The target was acylphosphatase, a small enzyme that hydrolyses acyl phosphates. Its site comprised a helix bearing hydrophobic and basic side chains, together with neighbouring loops and strands.

Target sequence: MKKRLHIIVSGRVQGVFYRLTTKRQAKILNLTGWVKNKDDGTVEIIAEGEEENLRKLIAWCRKGPLIARIDNLETKWKEYKKEFEYFSVRY

Starting minibinder, 92 residues: MPRLTERQRERIDDVVVEAAIASVDRFVRQARQARTPEQLAAVIREYAAAMARVAERVLEELDDDTEAIRAAVYRLVDEVKDEIVDHVEEDF

Computed backbone of the complex, before any changes:
Amino acid sequence: MKKRLHIIVSGRVQGVFYRLTTKRQAKILNLTGWVKNKDDGTVEIIAEGEEENLRKLIAWCRKGPLIARIDNLETKWKEYKKEFEYFSVRY
Amino acid sequence: MPRLTERQRERIDDVVVEAAIASVDRFVRQARQARTPEQLAAVIREYAAAMARVAERVLEELDDDTEAIRAAVYRLVDEVKDEIVDHVEEDF
Repeated sequence: MKKRLHIIVSGRVQGVFYRLTTKRQAKILNLTGWVKNKDDGTVEIIAEGEEENLRKLIAWCRKGPLIARIDNLETKWKEYKKEFEYFSVRY
Repeated sequence: MPRLTERQRERIDDVVVEAAIASVDRFVRQARQARTPEQLAAVIREYAAAMARVAERVLEELDDDTEAIRAAVYRLVDEVKDEIVDHVEEDF
């Protein structure tokens, strides 16, 4: 079943290769959406796809690349909207 | 500088991350083993050389070596390199 997931990641998550590696993982998992840095120092992700693969994305986001430090990860599940054709980094 | 299309930017991002991830991971691990500023400086120099080779591999993979593409690839690779070095130095 397809779902929509909103994630906010806190910690040392900007300037640590997080957005590009998140995009890489999302593409492997056949997810669409986007990832961006927010002005408050967090990373925001919107992802759509199969719920099983969205759960795998959450698990990856808790680890991140080696230099990252993940302090908190907030998730909100929403209804699938088929809003996106691919997964992108937003700047 | 000529502006890249969204498609070109997305392609560059994809090829850069695939080409760079092993070099970045190796650097972080090696830097954490460094005991002196001189050892860290040597690891950083090796990493800089590795990331320059990454940029050239990306350009080969893209098979599009226009000045705009070349500038964009080097800008992104150098940004990733410099940001990671900054964090490693802060942790040292």

The binder used helices 1 and 3 to cover target Phe17, Leu20, Leu66 and Ile67, and set acidic side chains against target Arg12, Lys23, Arg24 and Lys27. Each candidate mutated the working design, the best binder so far. All structures and outcomes came from computation, and none was measured.

## Candidate 1: p.Ile84Met and p.His87Thr

In helix 3, Ile84 touched target Val16, while His87 lay against target Arg12, Val16 and Ile67 and hydrogen-bonded to the Gly15 backbone. Substituting methionine and threonine was predicted to destabilize the complex severely. No reliable pose emerged, and neither mutation could be blamed individually.

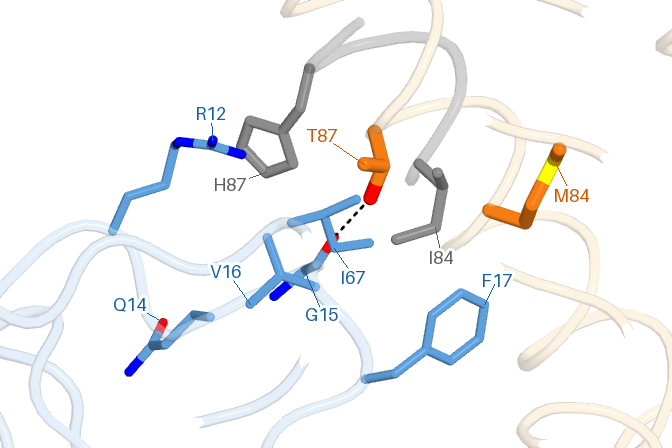
Mutations p.Ile84Met and p.His87Thr, old side chains gray and new orange, with target residues including Arg12, Val16 and Ile67 in blue. In every panel, a dashed line is a polar contact in that particular model; the text goes by what most predictions agree on, which may be fewer bonds.

## Candidate 2: p.Ala20Glu

Ala20 in helix 1, which only grazed target Phe17, became glutamate. The modelled interaction got much weaker, leaving the binder's placement uncertain. Probably a larger, charged group was poorly accommodated beside the aromatic ring.

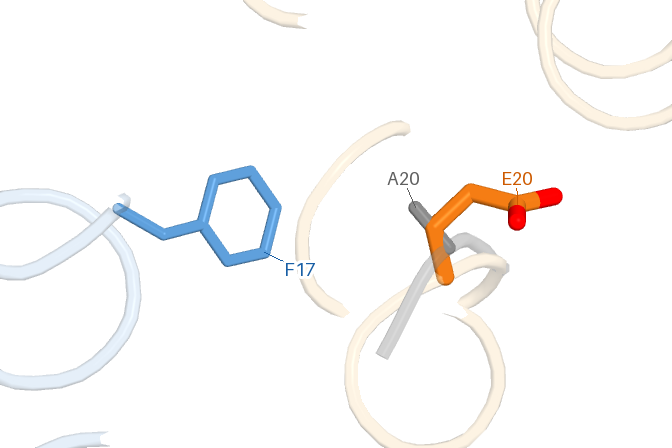
Mutation p.Ala20Glu beside target Phe17.

## Candidate 3: p.Asp13Trp

Tryptophan replaced Asp13, a helix 1 residue resting on target Leu20. This was expected to be a far weaker binder. Without a dependable pose, I could only suspect excess bulk or the loss of an acid near target Lys23.

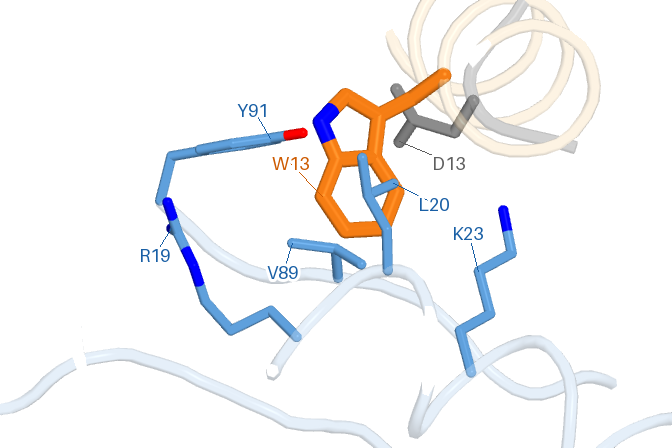
Mutation p.Asp13Trp laid onto the earlier pose, with target Leu20, Lys23 and Tyr91.

## Candidate 4: p.Glu10Trp and p.Glu83Leu

Two acids became hydrophobic: Glu10 in helix 1, which paired with target Lys23 and touched Tyr86 and Ser88, and Glu83 in helix 3, which met target Gly15. Predicted stability fell sharply. The binder could not be placed reliably, perhaps because one or both positions needed a polar group.

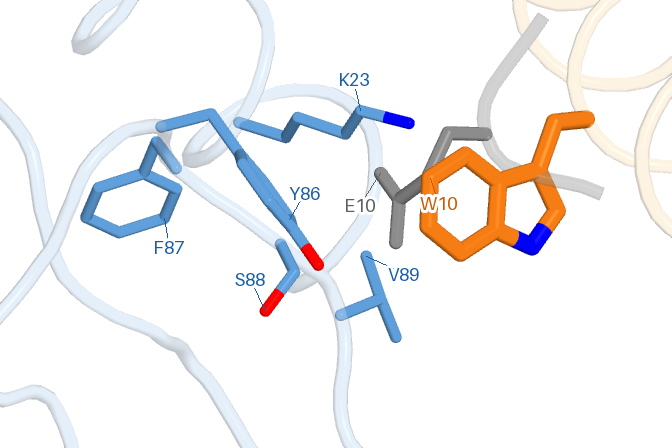
Mutation p.Glu10Trp near target Lys23, Tyr86 and Ser88.

## Candidate 5: p.Val17Leu

Val17 in helix 1, nestled among target Phe17, Leu20, Thr21 and Arg24, was lengthened to leucine. The modelled interaction weakened greatly. Leucine kept those neighbours except Arg24, while binder Glu6 and Glu10 lost target Tyr86. The extra carbon may have displaced the helix from a snug fit.

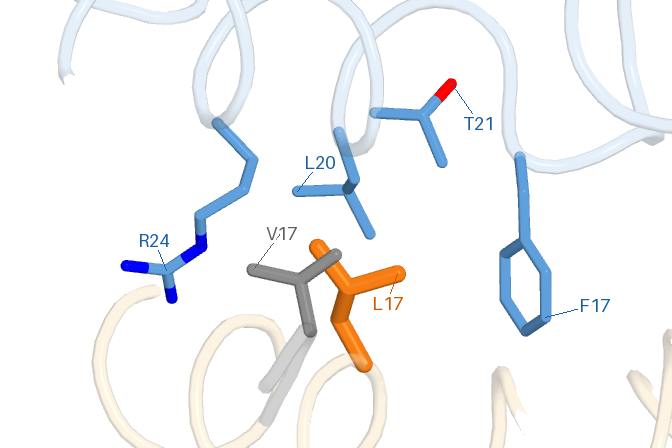
Mutation p.Val17Leu among target Phe17, Leu20, Thr21 and Arg24.

## Candidate 6: p.Glu18Asp and p.Asp25Asn

Along helix 1, Glu18 lay against target Arg24 in a salt bridge, and Asp25 touched target Leu66. With aspartate and asparagine there, predicted stability was essentially unchanged, and the pair was not adopted. Asp18 lost the packing but retained the bridge, and Asn25 still met target Leu66, which apparently sufficed.

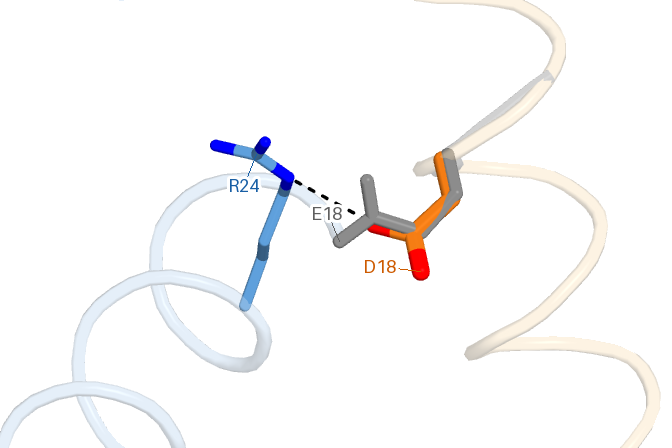
Mutation p.Glu18Asp beside target Arg24.

## Candidate 7: p.Val28Phe and p.His87Trp

Large aromatics replaced helix 1's Val28, which touched target Leu66 and Ile67, and His87, which also met target Ile67. A much weaker binder was expected. No trustworthy pose remained, and either ring might have crowded that loop.

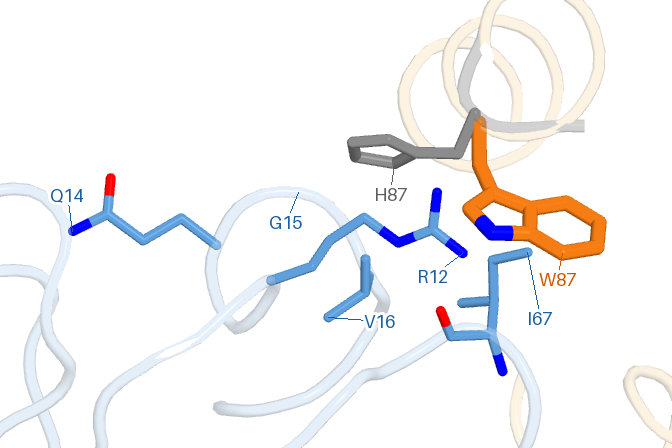
Mutation p.His87Trp superposed on the earlier pose, with target Arg12, Val16 and Ile67.

## Candidate 8: p.His87Phe

His87, hydrogen-bonded to the backbone of target Gly15, was changed alone to phenylalanine. This was predicted to destabilize the complex strongly. The ring still met target Arg12 and Ile67 but lost the hydrogen bond, and binder Val17 and Ile21 slipped off target Phe17. Although binder Glu83 and Ile84 gained contacts, the position seemed to need polarity.

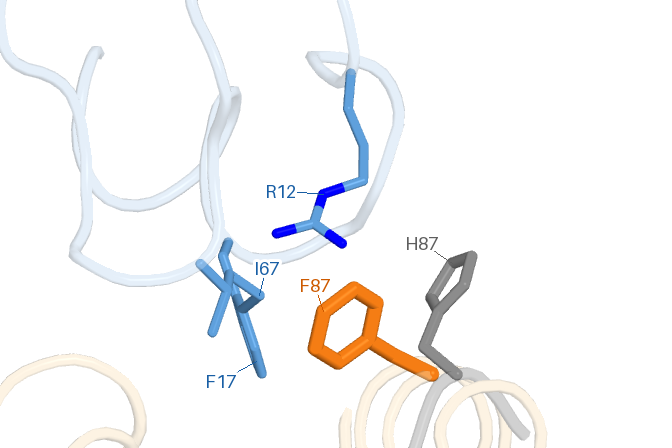
Mutation p.His87Phe with target Arg12, Phe17 and Ile67, the old binder laid onto the new pose.

## Candidate 9: p.Asp14Arg

Arginine reversed the charge of Asp14, which bridged from helix 1 to target Lys23 and Lys27. The modelled interaction became far weaker, with no well-defined arrangement. Repulsion from the lysines was the likely cause.

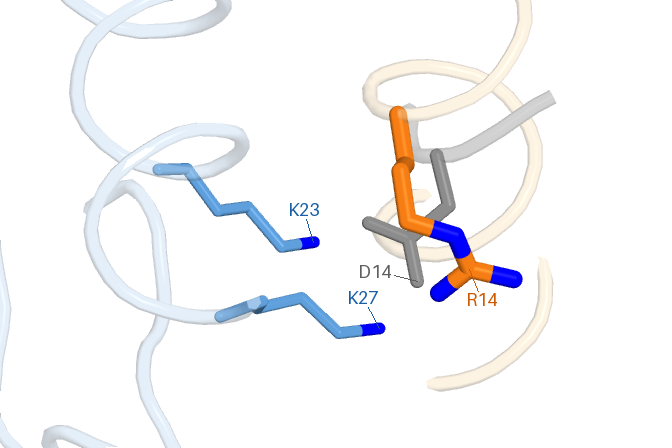
Mutation p.Asp14Arg laid onto the earlier pose, facing target Lys23 and Lys27.

## Candidate 10: p.Asp14Leu and p.Asp25Ser

Asp14, partner to those lysines, became leucine, and Asp25, beside target Leu66, became serine. Predicted binding dropped steeply, and the pose was unresolved. Losing the salt bridges would fit the preceding result, though serine's contribution was not isolated.

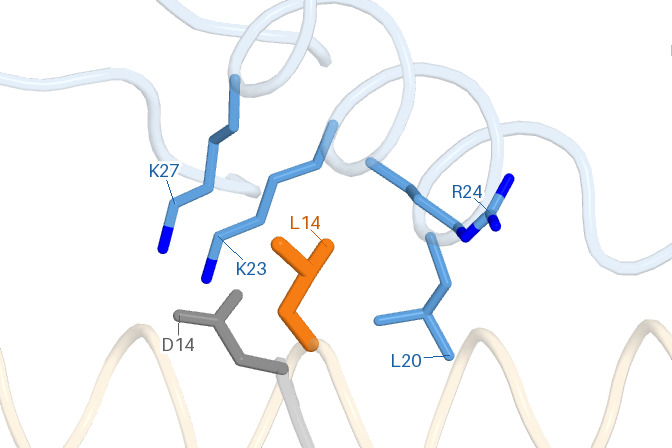
Mutation p.Asp14Leu superposed on the earlier pose, near target Lys23 and Lys27.

## Candidate 11: p.Glu10Tyr and p.Val17Arg

Tyrosine replaced Glu10, paired with target Lys23, and arginine replaced Val17, seated against the target helix. The result was expected to bind much more weakly. Tyr10 touched only target Tyr91, and Arg17 only target Phe17. Binder Asp14 traded its bridge to target Lys23 for a hydrogen bond to target Tyr91, suggesting that helix 1 had shifted.

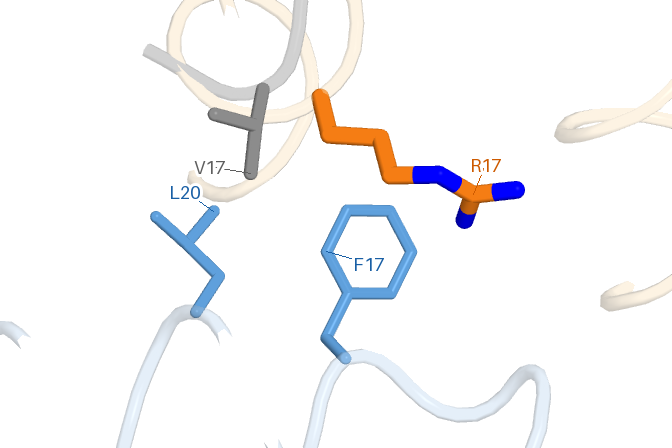
Mutation p.Val17Arg with target Phe17 and Leu20, the old binder laid onto the new pose.

## Candidate 12: p.Arg9Gln

Glutamine replaced Arg9 in helix 1, which scarcely reached target Tyr91. The mutation was predicted to stabilize the complex and entered the working design.

Gln9 made no persistent target contact. Elsewhere, binder Ile21 gained target Thr21, while binder Glu79 and Glu83 engaged target Val16 through packing and a backbone hydrogen bond, respectively. Binder Val17, Glu18 and Asp25 lost some packing. The contacts offered no clear explanation, though removing a positive charge near a basic surface may have helped.

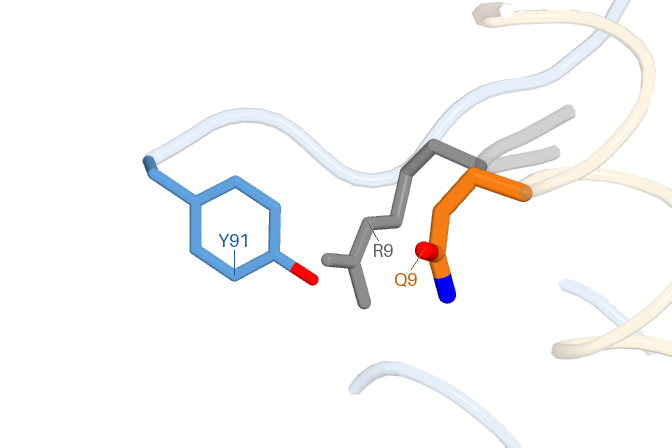
Mutation p.Arg9Gln near target Tyr91.

## Candidate 13: p.Glu10Ser and p.Asp13Glu

Glu10 and Asp13 now both formed salt bridges to target Lys23, the former also touching target Tyr86 and Ser88, the latter target Leu20. With serine and glutamate in their places, the modelled interaction got stronger, and both mutations were carried forward.

Ser10 hydrogen-bonded to target Lys23. Glu13 retained aspartate's contacts and reached target Val89 and Tyr91, hydrogen-bonding to the tyrosine. Its added length plausibly extended the interface without sacrificing charge, but the gain belonged to the pair.

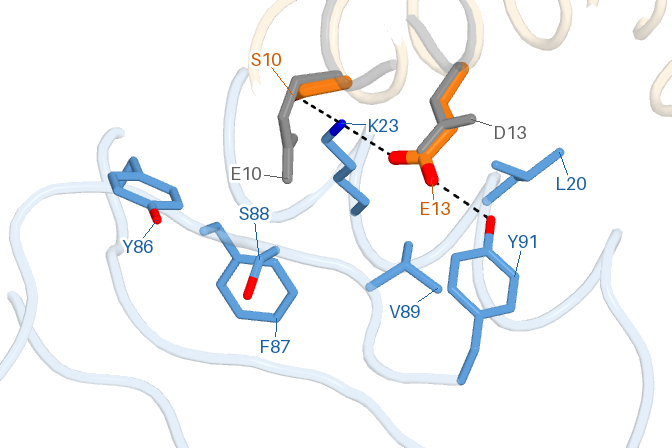
Mutations p.Glu10Ser and p.Asp13Glu with target Leu20, Lys23, Val89 and Tyr91.

## Candidate 14: p.Ile21Val and p.His87Lys

Valine replaced helix 1's Ile21, which spanned target Phe17, Thr21 and Arg24, and lysine replaced His87, now against target Arg12 and Ile67. Predicted binding held about level, so the working design stood. Val21 kept only target Phe17, while Lys87 lay along target Arg12, Val16 and Ile67. A flexible chain with a polar tip may have substituted for histidine, although opposing effects could have cancelled.

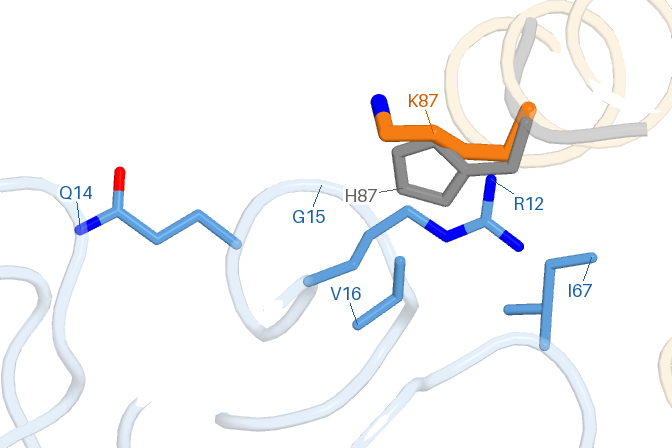
Mutation p.His87Lys among target Arg12, Val16 and Ile67.

## Candidate 15: p.Ile84Trp and p.Asp91Trp

Helix 3 received tryptophans at Ile84, now touching target Phe17 and Ile67, and Asp91, paired with target Arg12. The complex was predicted to be far less stable and had no credible pose. Crowding, a lost salt bridge, or both could have been responsible.

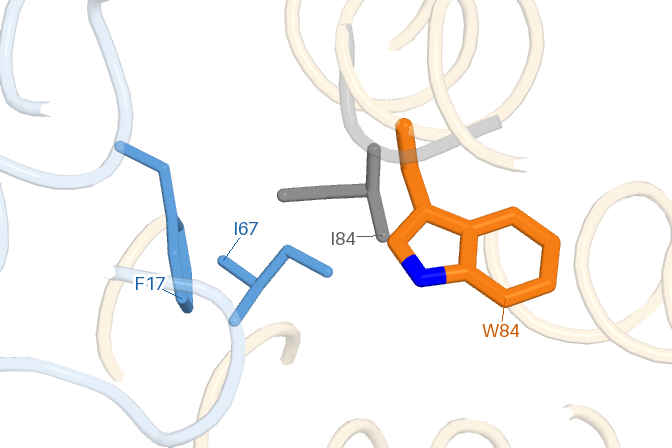
Mutation p.Ile84Trp laid onto the earlier pose, beside target Phe17 and Ile67.

## Candidate 16: p.Val24Gly and p.Val28Leu

In helix 1, Val24 on target Phe17 became glycine, and Val28 on target Leu66 and Ile67 became leucine. The modelled interaction weakened drastically, and the geometry was uncertain. Glycine could have removed packing and loosened the helix, or leucine could have fitted poorly.

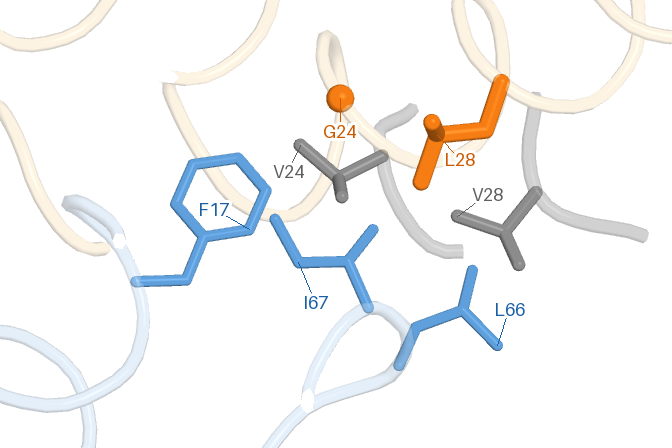
Mutations p.Val24Gly and p.Val28Leu with target Phe17, Leu66 and Ile67.

## Candidate 17: p.Ile21Glu

Ile21, lying across target Phe17, Thr21 and Arg24, became glutamate. This was expected to be a weaker binder. Glu21 formed a salt bridge with target Arg24 but gave up the hydrophobic packing, which was apparently worth more.

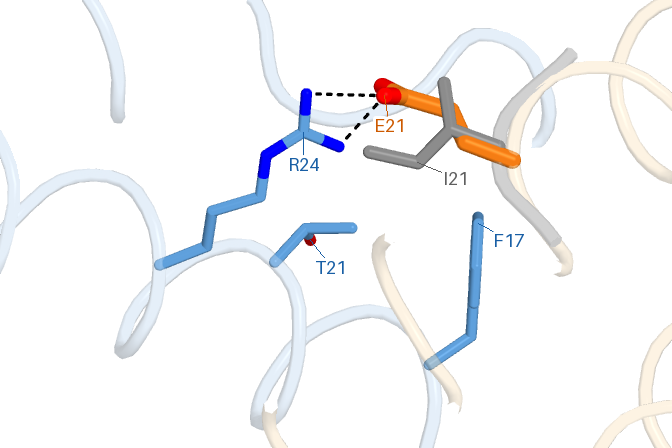
Mutation p.Ile21Glu with target Phe17, Thr21 and Arg24.

## Candidate 18: p.His87Tyr

Tyrosine replaced His87, which touched target Arg12 and Ile67 and shared a backbone hydrogen bond with that arginine. The change was predicted to destabilize the complex. Tyr87 kept the packing without the bond, and binder Val28, Arg29 and Arg32 lost contacts with target Leu66 or Ile67. The larger ring may have pried that loop and helix 1 apart.

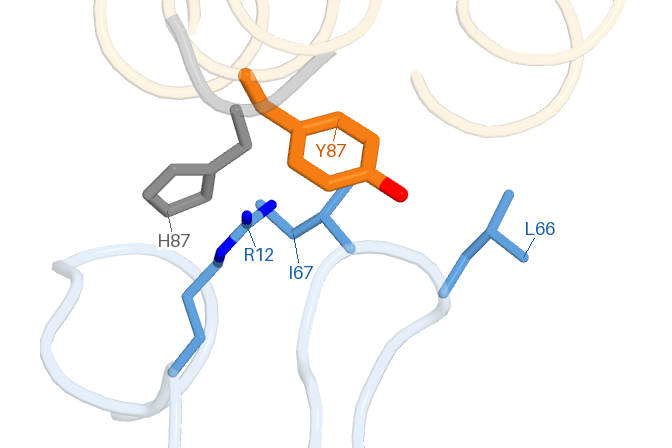
Mutation p.His87Tyr near target Arg12, Leu66 and Ile67.

## The resulting design

The best design was candidate 13, combining p.Arg9Gln, p.Glu10Ser and p.Asp13Glu. Its interface was modelled with confidence, and it was expected to be a much stronger binder than the starting design.

Final sequence: MPRLTERQQSRIEDVVVEAAIASVDRFVRQARQARTPEQLAAVIREYAAAMARVAERVLEELDDDTEAIRAAVYRLVDEVKDEIVDHVEEDF

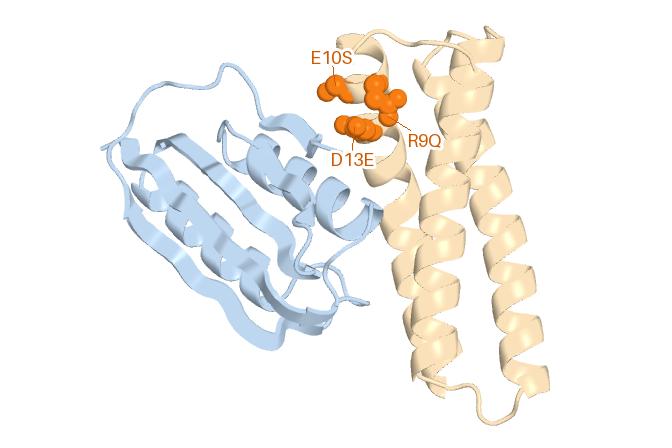
The final complex, with the target pale blue, the binder pale orange and the mutated side chains as orange spheres.

## What the target wanted

The predictions favored a closely fitted aliphatic centre: binder Val17, Ile21, Val24, Val28, Leu76, Val80 and Ile84 over target Phe17, Leu20, Leu66 and Ile67, with small Ala20 alongside. Around it they favored acids facing basic residues: binder Glu13 and Asp14 at the target lysines, an acid at position 18 by target Arg24, and binder Glu90 and Asp91 by target Arg12. Binder Glu83 hydrogen-bonded to the target backbone, and position 87 suited histidine, or possibly lysine.

The predicted gains came at the interface's edge, from neutral glutamine at binder position 9 and from serine at 10 together with glutamate at 13. The predictions argued against extra bulk or charge in the centre, removing the acid at 14, tryptophan at 13, and larger aromatic rings at 87.